A nanobody against a Clostridiales glutaredoxin domain-containing protein

The starting design is a 125-residue nanobody (VHH) with no settled position on its target, a glutaredoxin domain-containing protein from a Clostridiales bacterium. All structures and binding outcomes here come from computation, not measurement. Residues are numbered sequentially along each chain, not by an antibody scheme. Each trial mutates the incumbent, the best design so far, and is compared with it.

Target: MKINIEKAVDITNTCLCCNTIKEIEEKLKEYNEKNKTEYTLEIKCFLYTTNDCGICALAKNLIKSQNLKIQVIHAESDQQIEYLRENNVHSFPALEIKAGEKTEFITGSEAGAYIASNMSKFK

Starting design: QVQLQESGGGLVQPGGSLRLSCAASGLVDSIVLEGWFRQAPGKEREFVAMILVSEDFSDYADSVKGRFTISRDNGKNTVYLQMDSLKPEDTAVYYCAAVLTDSDNNKEDGPGLSWGQGTQVTVSS

Co-folded model of the target and the binder:
Amino acid sequence: MKINIEKAVDITNTCLCCNTIKEIEEKLKEYNEKNKTEYTLEIKCFLYTTNDCGICALAKNLIKSQNLKIQVIHAESDQQIEYLRENNVHSFPALEIKAGEKTEFITGSEAGAYIASNMSKFK
Amino acid sequence: QVQLQESGGGLVQPGGSLRLSCAASGLVDSIVLEGWFRQAPGKEREFVAMILVSEDFSDYADSVKGRFTISRDNGKNTVYLQMDSLKPEDTAVYYCAAVLTDSDNNKEDGPGLSWGQGTQVTVSS
């Protein structure tokens, strides 16, 4: 049985961007054991990049070399740019951590630093 | 708030070696990742190598694997690129770059990315 991230976050009382995916998974495992459920975590991660972006280049190479579960999207269509603007994303790279209808963004050098410092979360 | 200064470039024959250095000064404690890029005439800047500050991890572009080695001296805040078995296609200006934590002040290239001035490497007979 699968659970969306909003329910998993409520059960674990954790923030996606503030806590490790591993911590959320561990708390979900405890909940499943106690309640005899089989909820699972479905998180999708996207890295939006643009041209002439040094942090984007470093992050893309890190994702590739470490086989991180982050889908790289070169943001060039009007639709992609509008999606980012609607989510108040104004700088690149932009890391999207999406679970069902809930999404959170980390942008700029903070996105690159987050990926580099938390690689195990994306494996 | 971080300044990067490359050095060690020069002219070398094919098969030769060079060691590039990238000295960091300023708010160096905020650096989490450093890398080397290169740009040949008429080409875009391309990734060469990267190293994480806090973990024993480095990686390389396929074209330089086995020939180049990146390393870091944390005490000197200096990153090195040892380049062995150099080829004419390695000729380029080599740039050092650093990714900083807790910086959103530079909006043009993404906050917290610092570049050096570049150092020329020329591999020619």

Trial 1 makes F57→Y + D59→Y in CDR2, and the model suggests that they lower affinity. One mutation adds a hydroxyl to a ring, and the other replaces a small acid with a large aromatic. Neither design has a reliable placement, so contacts cannot explain the loss or assign it to either mutation.

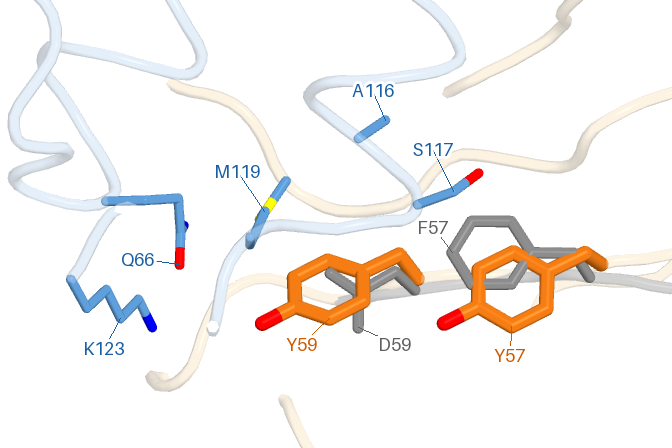
F57→Y + D59→Y near target Q66, A116, S117, M119 and K123, with old side chains in gray, new ones in orange and target residues in blue. Throughout, dashed lines are the polar contacts of just the one model drawn; the description keeps to bonds found in a majority of the models.

Trial 2 is L100→Q in CDR3, and predicted binding is essentially unchanged. Where the leucine had no dependable contacts, the polar glutamine variant shows a backbone hydrogen bond to target S109. That brings no clear gain, and the starting design stays.

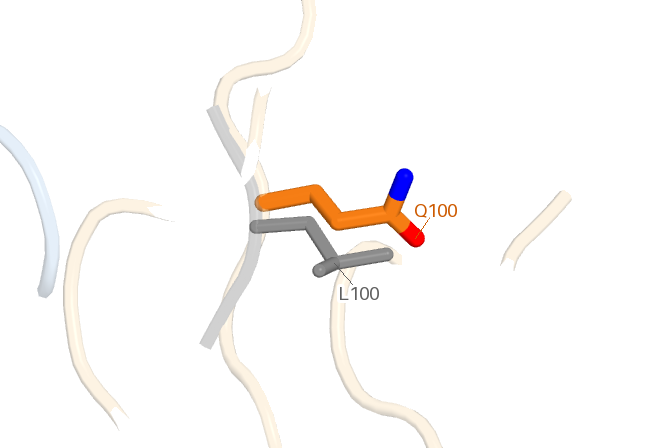
L100→Q, with no target residue close enough to draw.

Trial 3 enters L100→I, and the computed verdict is neutral. The side chain stays hydrophobic but branches closer to the backbone. The nanobody still finds no definite position, and the mutation is dropped.

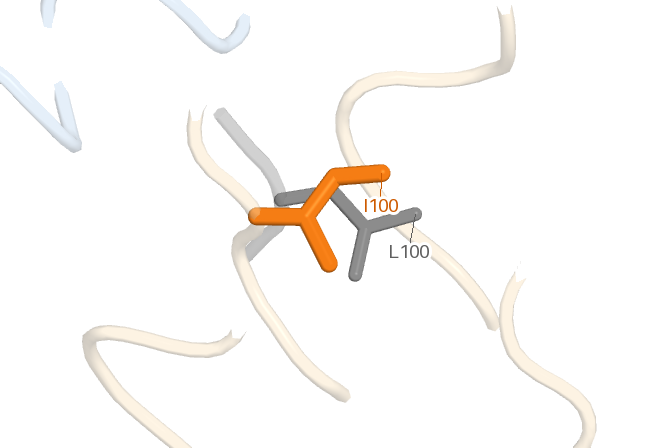
L100→I, with the target too distant to appear.

Trial 4 evaluates L33→I + M50→I, in CDR1 and CDR2, and the result is predicted to bind about as tightly as the incumbent. Both positions receive a stiffer, β-branched side chain. Placement remains uncertain, and a flat result for a pair cannot show whether each mutation is neutral or the two offset each other.

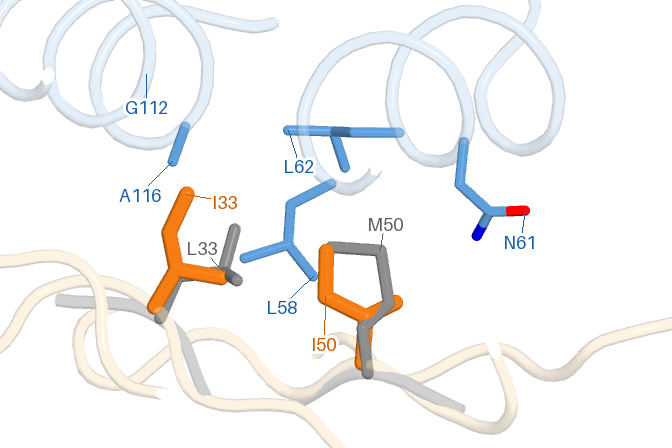
L33→I + M50→I beside target L58, N61, L62, G112 and A116.

In trial 5, following T101→A + D109→E, the binder is expected to hold the target about as well as before. These CDR3 mutations remove a hydroxyl and lengthen an acid. There are no trustworthy contacts to compare, and neither is kept.

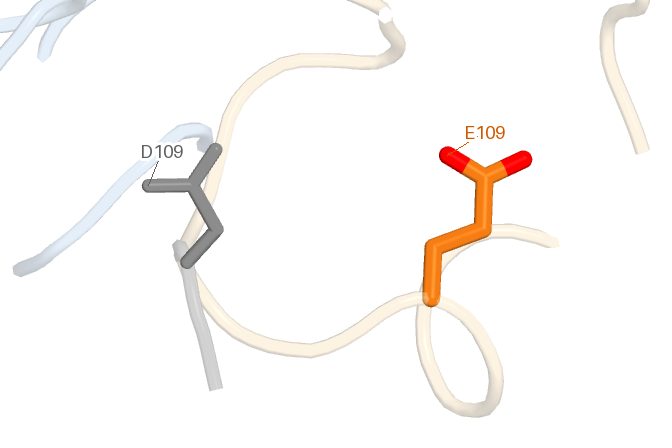
D109→E, with no target residue in drawing range.

Trial 6 makes D59→L + S103→N, which the model suggests reduce affinity. CDR2 loses a charge and CDR3 gains an amide, still without a settled pose. Both unfavorable pairs so far remove binder D59, although neither isolates it.

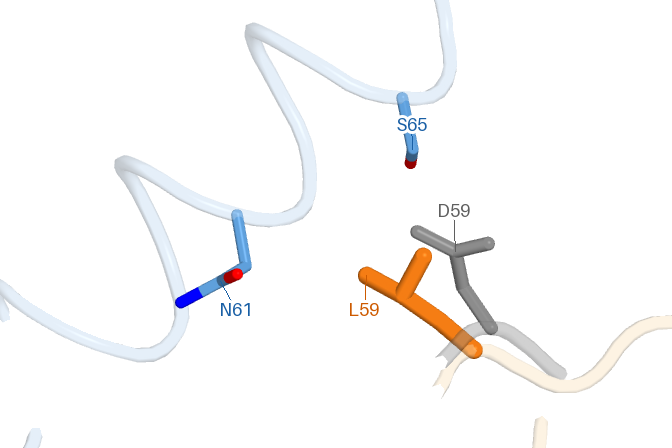
D59→L beside target N61 and S65.

Trial 7 is L33→W, and predicted binding is impaired. The indole may be too bulky for this CDR1 position, but with neither design reliably placed, that is only a guess. The starting design is still the incumbent.

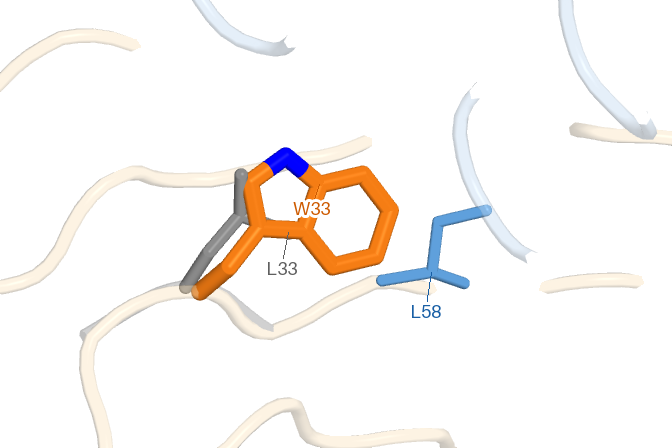
L33→W near target L58.

Trial 8 enters P111→N in CDR3, and the computed verdict is stabilizing for binding. The nanobody now takes a defined position, with N111 lightly brushing target D52, C53, G54 and I55. Such faint contacts hardly explain the gain. Removing proline frees the backbone and adds hydrogen-bond donors, which may let the loop settle against the target. This variant becomes the incumbent.

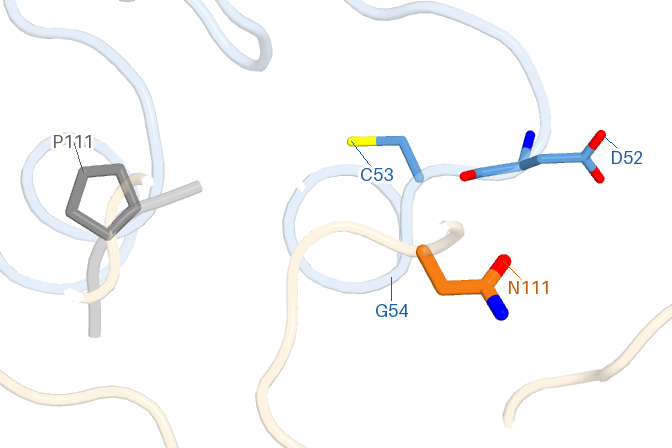
P111→N beside target D52, C53 and G54.

Trial 9 evaluates D59→Y alone, and the result is predicted to be a far looser binder than the incumbent. The aspartate hydrogen-bonds to target S65, whereas with tyrosine the whole pose becomes uncertain. A small polar side chain seems to suit this spot on the target helix better than a bulky or hydrophobic one, which also fits trials 1 and 6.

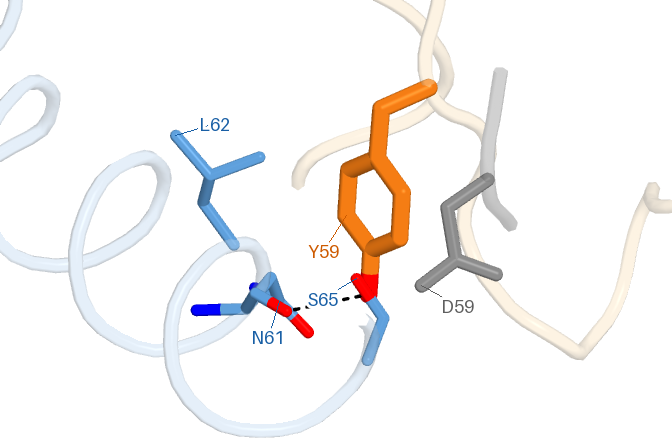
D59→Y beside target N61, L62 and S65.

In trial 10, following L33→I, the binder is expected to bind much more tightly. Both leucine and isoleucine rest against target L58, but the nanobody shifts. Binder F57 gains contact with target M119, binder D59 meets target L62, and binder Y60 gains a backbone hydrogen bond to target N61. Meanwhile binder V32 and V99 leave target A113, and binder F37 leaves target L58.

The different branching probably allows a better seating of the whole face. The same mutation gave no gain in trial 4, where it came with M50→I and without N111, so its value appears to depend on context. It is carried forward.

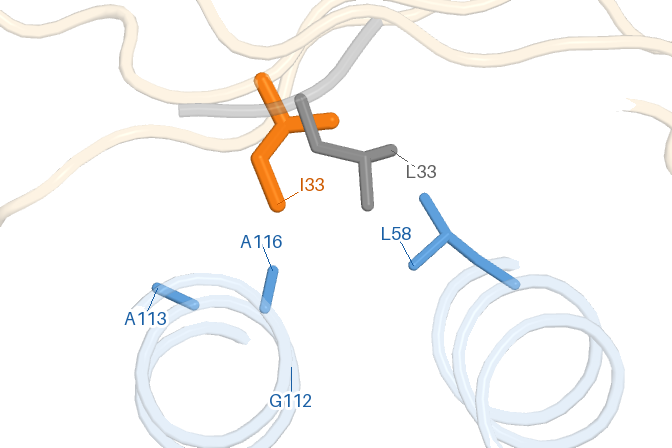
L33→I among target L58, G112, A113 and A116.

Trial 11 makes F57→I + V99→L, and the model suggests that they raise affinity. In CDR2, the phenylalanine touched target L62, Q66 and M119, while the smaller isoleucine keeps only Q66. In CDR3, the valine touched target S109, and the longer leucine also reaches target I55 and G112.

Binder F37 now lies against target A57 and L58, and binder M50 gains target N61. Binder D59 gives up its contact with target L62 and its hydrogen bonds to N61 and S65, so those bonds are apparently not essential. Broader hydrophobic packing may outweigh the losses, but neither mutation can be credited alone. Both join the incumbent.

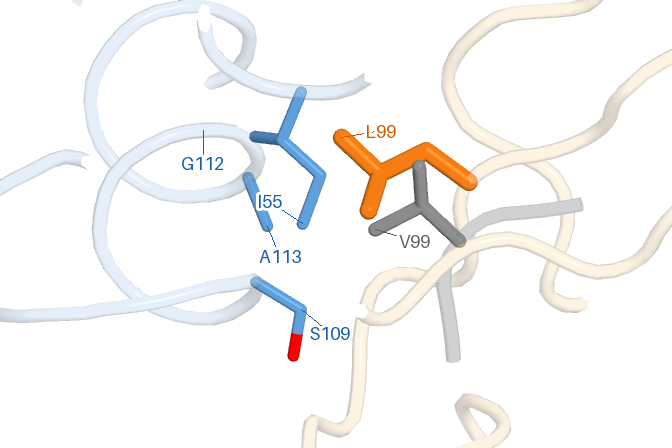
V99→L beside target I55, S109, G112 and A113.

Trial 12 is M50→I, and predicted binding is severely impaired. Methionine spans target L58, N61 and L62, whereas isoleucine reaches only L58, and binder D59 also loses contact with N61. The long, flexible side chain probably follows the helix in a way the shorter, branched one cannot. This cost may have masked a benefit of L33→I in trial 4. M50 stays.

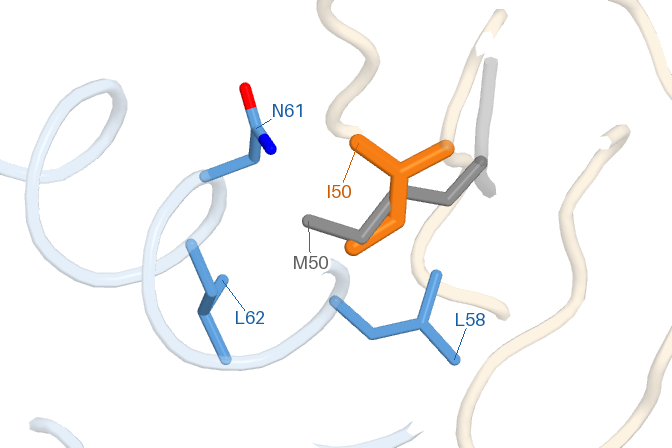
M50→I against target L58, N61 and L62.

Trial 13 enters G112→D in the binder's CDR3, and the computed verdict is neutral. The glycine grazes target I55 and S109, and the aspartate grazes only I55, so the charge seems to be tolerated at the rim. Binder D59 again loses target N61, which suggests that this loss was not the main problem in trial 12. The mutation is not kept.

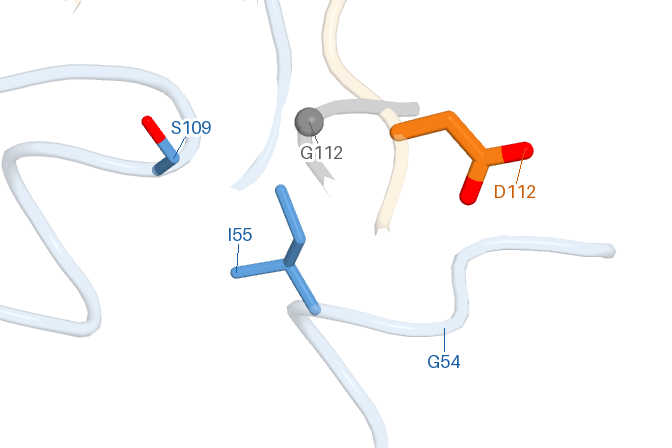
Binder G112→D near target G54, I55 and S109.

Trial 14 evaluates D104→G in CDR3, and the result is predicted to be about as tight a binder as the incumbent. Neither residue touches the target consistently. Binder N106 loses its hydrogen bond and packing with target S109 at no evident cost, so that interaction may be dispensable. The incumbent stands.

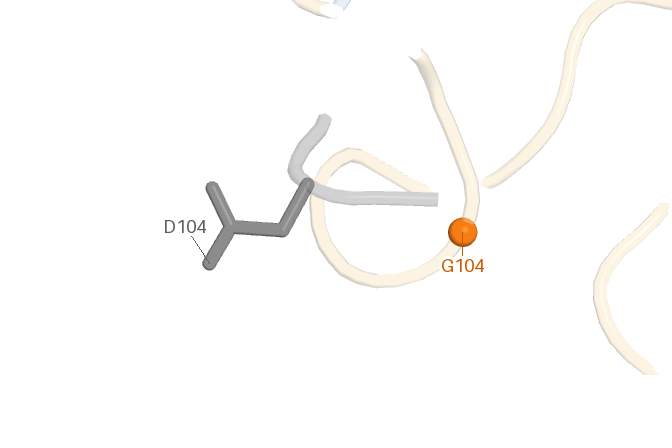
D104→G, with no target residue near enough to show.

In trial 15, following L100→Q, the binder is expected to bind about as tightly as the incumbent. Leucine skims target A113, and glutamine skims target S109 instead. As in trials 2 and 3, the position seems indifferent to the side chains tried, probably because it contributes little contact. L100 stays.

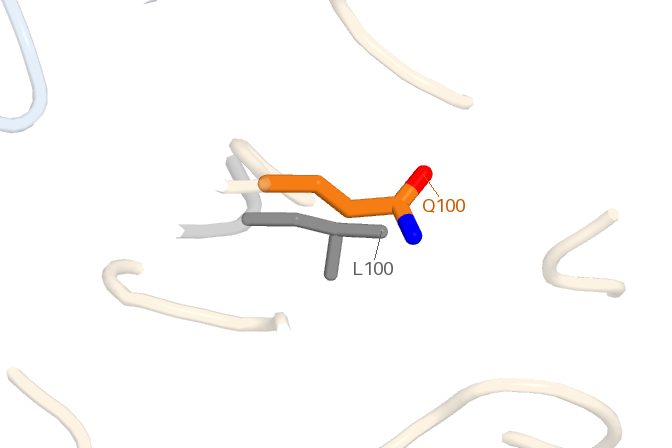
L100→Q, with no target residue drawn.

The best design overall is the one from trial 11, carrying L33→I + F57→I + V99→L + P111→N. It is predicted to bind far better than the start, with a confidently modelled interface.

Final design: QVQLQESGGGLVQPGGSLRLSCAASGLVDSIVIEGWFRQAPGKEREFVAMILVSEDISDYADSVKGRFTISRDNGKNTVYLQMDSLKPEDTAVYYCAALLTDSDNNKEDGNGLSWGQGTQVTVSS

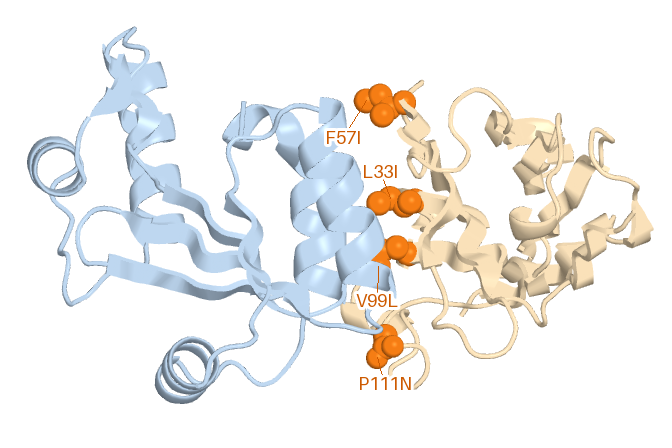
The final complex, with the target in pale blue, the binder in pale orange and side chains that differ from the start as orange spheres.

Against this target, the predictions favor a hydrophobic binder face over two helical stretches, G54 to Q66 and S109 to M119. Target L58 is the center, contacted by binder I33, M50 and L113 and the framework aromatics F37 and F47. Binder I33 also reaches target A116, binder L52 covers target L62 and M119, and binder L99 meets target I55, S109 and G112. Polar contacts line the edge: binder N111 hydrogen-bonds to the backbone of target D52, binder D62 forms a salt bridge with target K64, and binder D59 lies against target N61 and S65.

The favored binder side chains are a compact, β-branched isoleucine at 33, a long, flexible methionine at 50, a small polar aspartate at 59 and asparagine in place of proline at 111, with I57 and L99 supported only as a pair. Positions 100, 104 and 112 tolerate the changes tried but gain nothing from them. The predictions argue against tryptophan at 33, a shorter branched residue at 50, and tyrosine or possibly leucine at 59.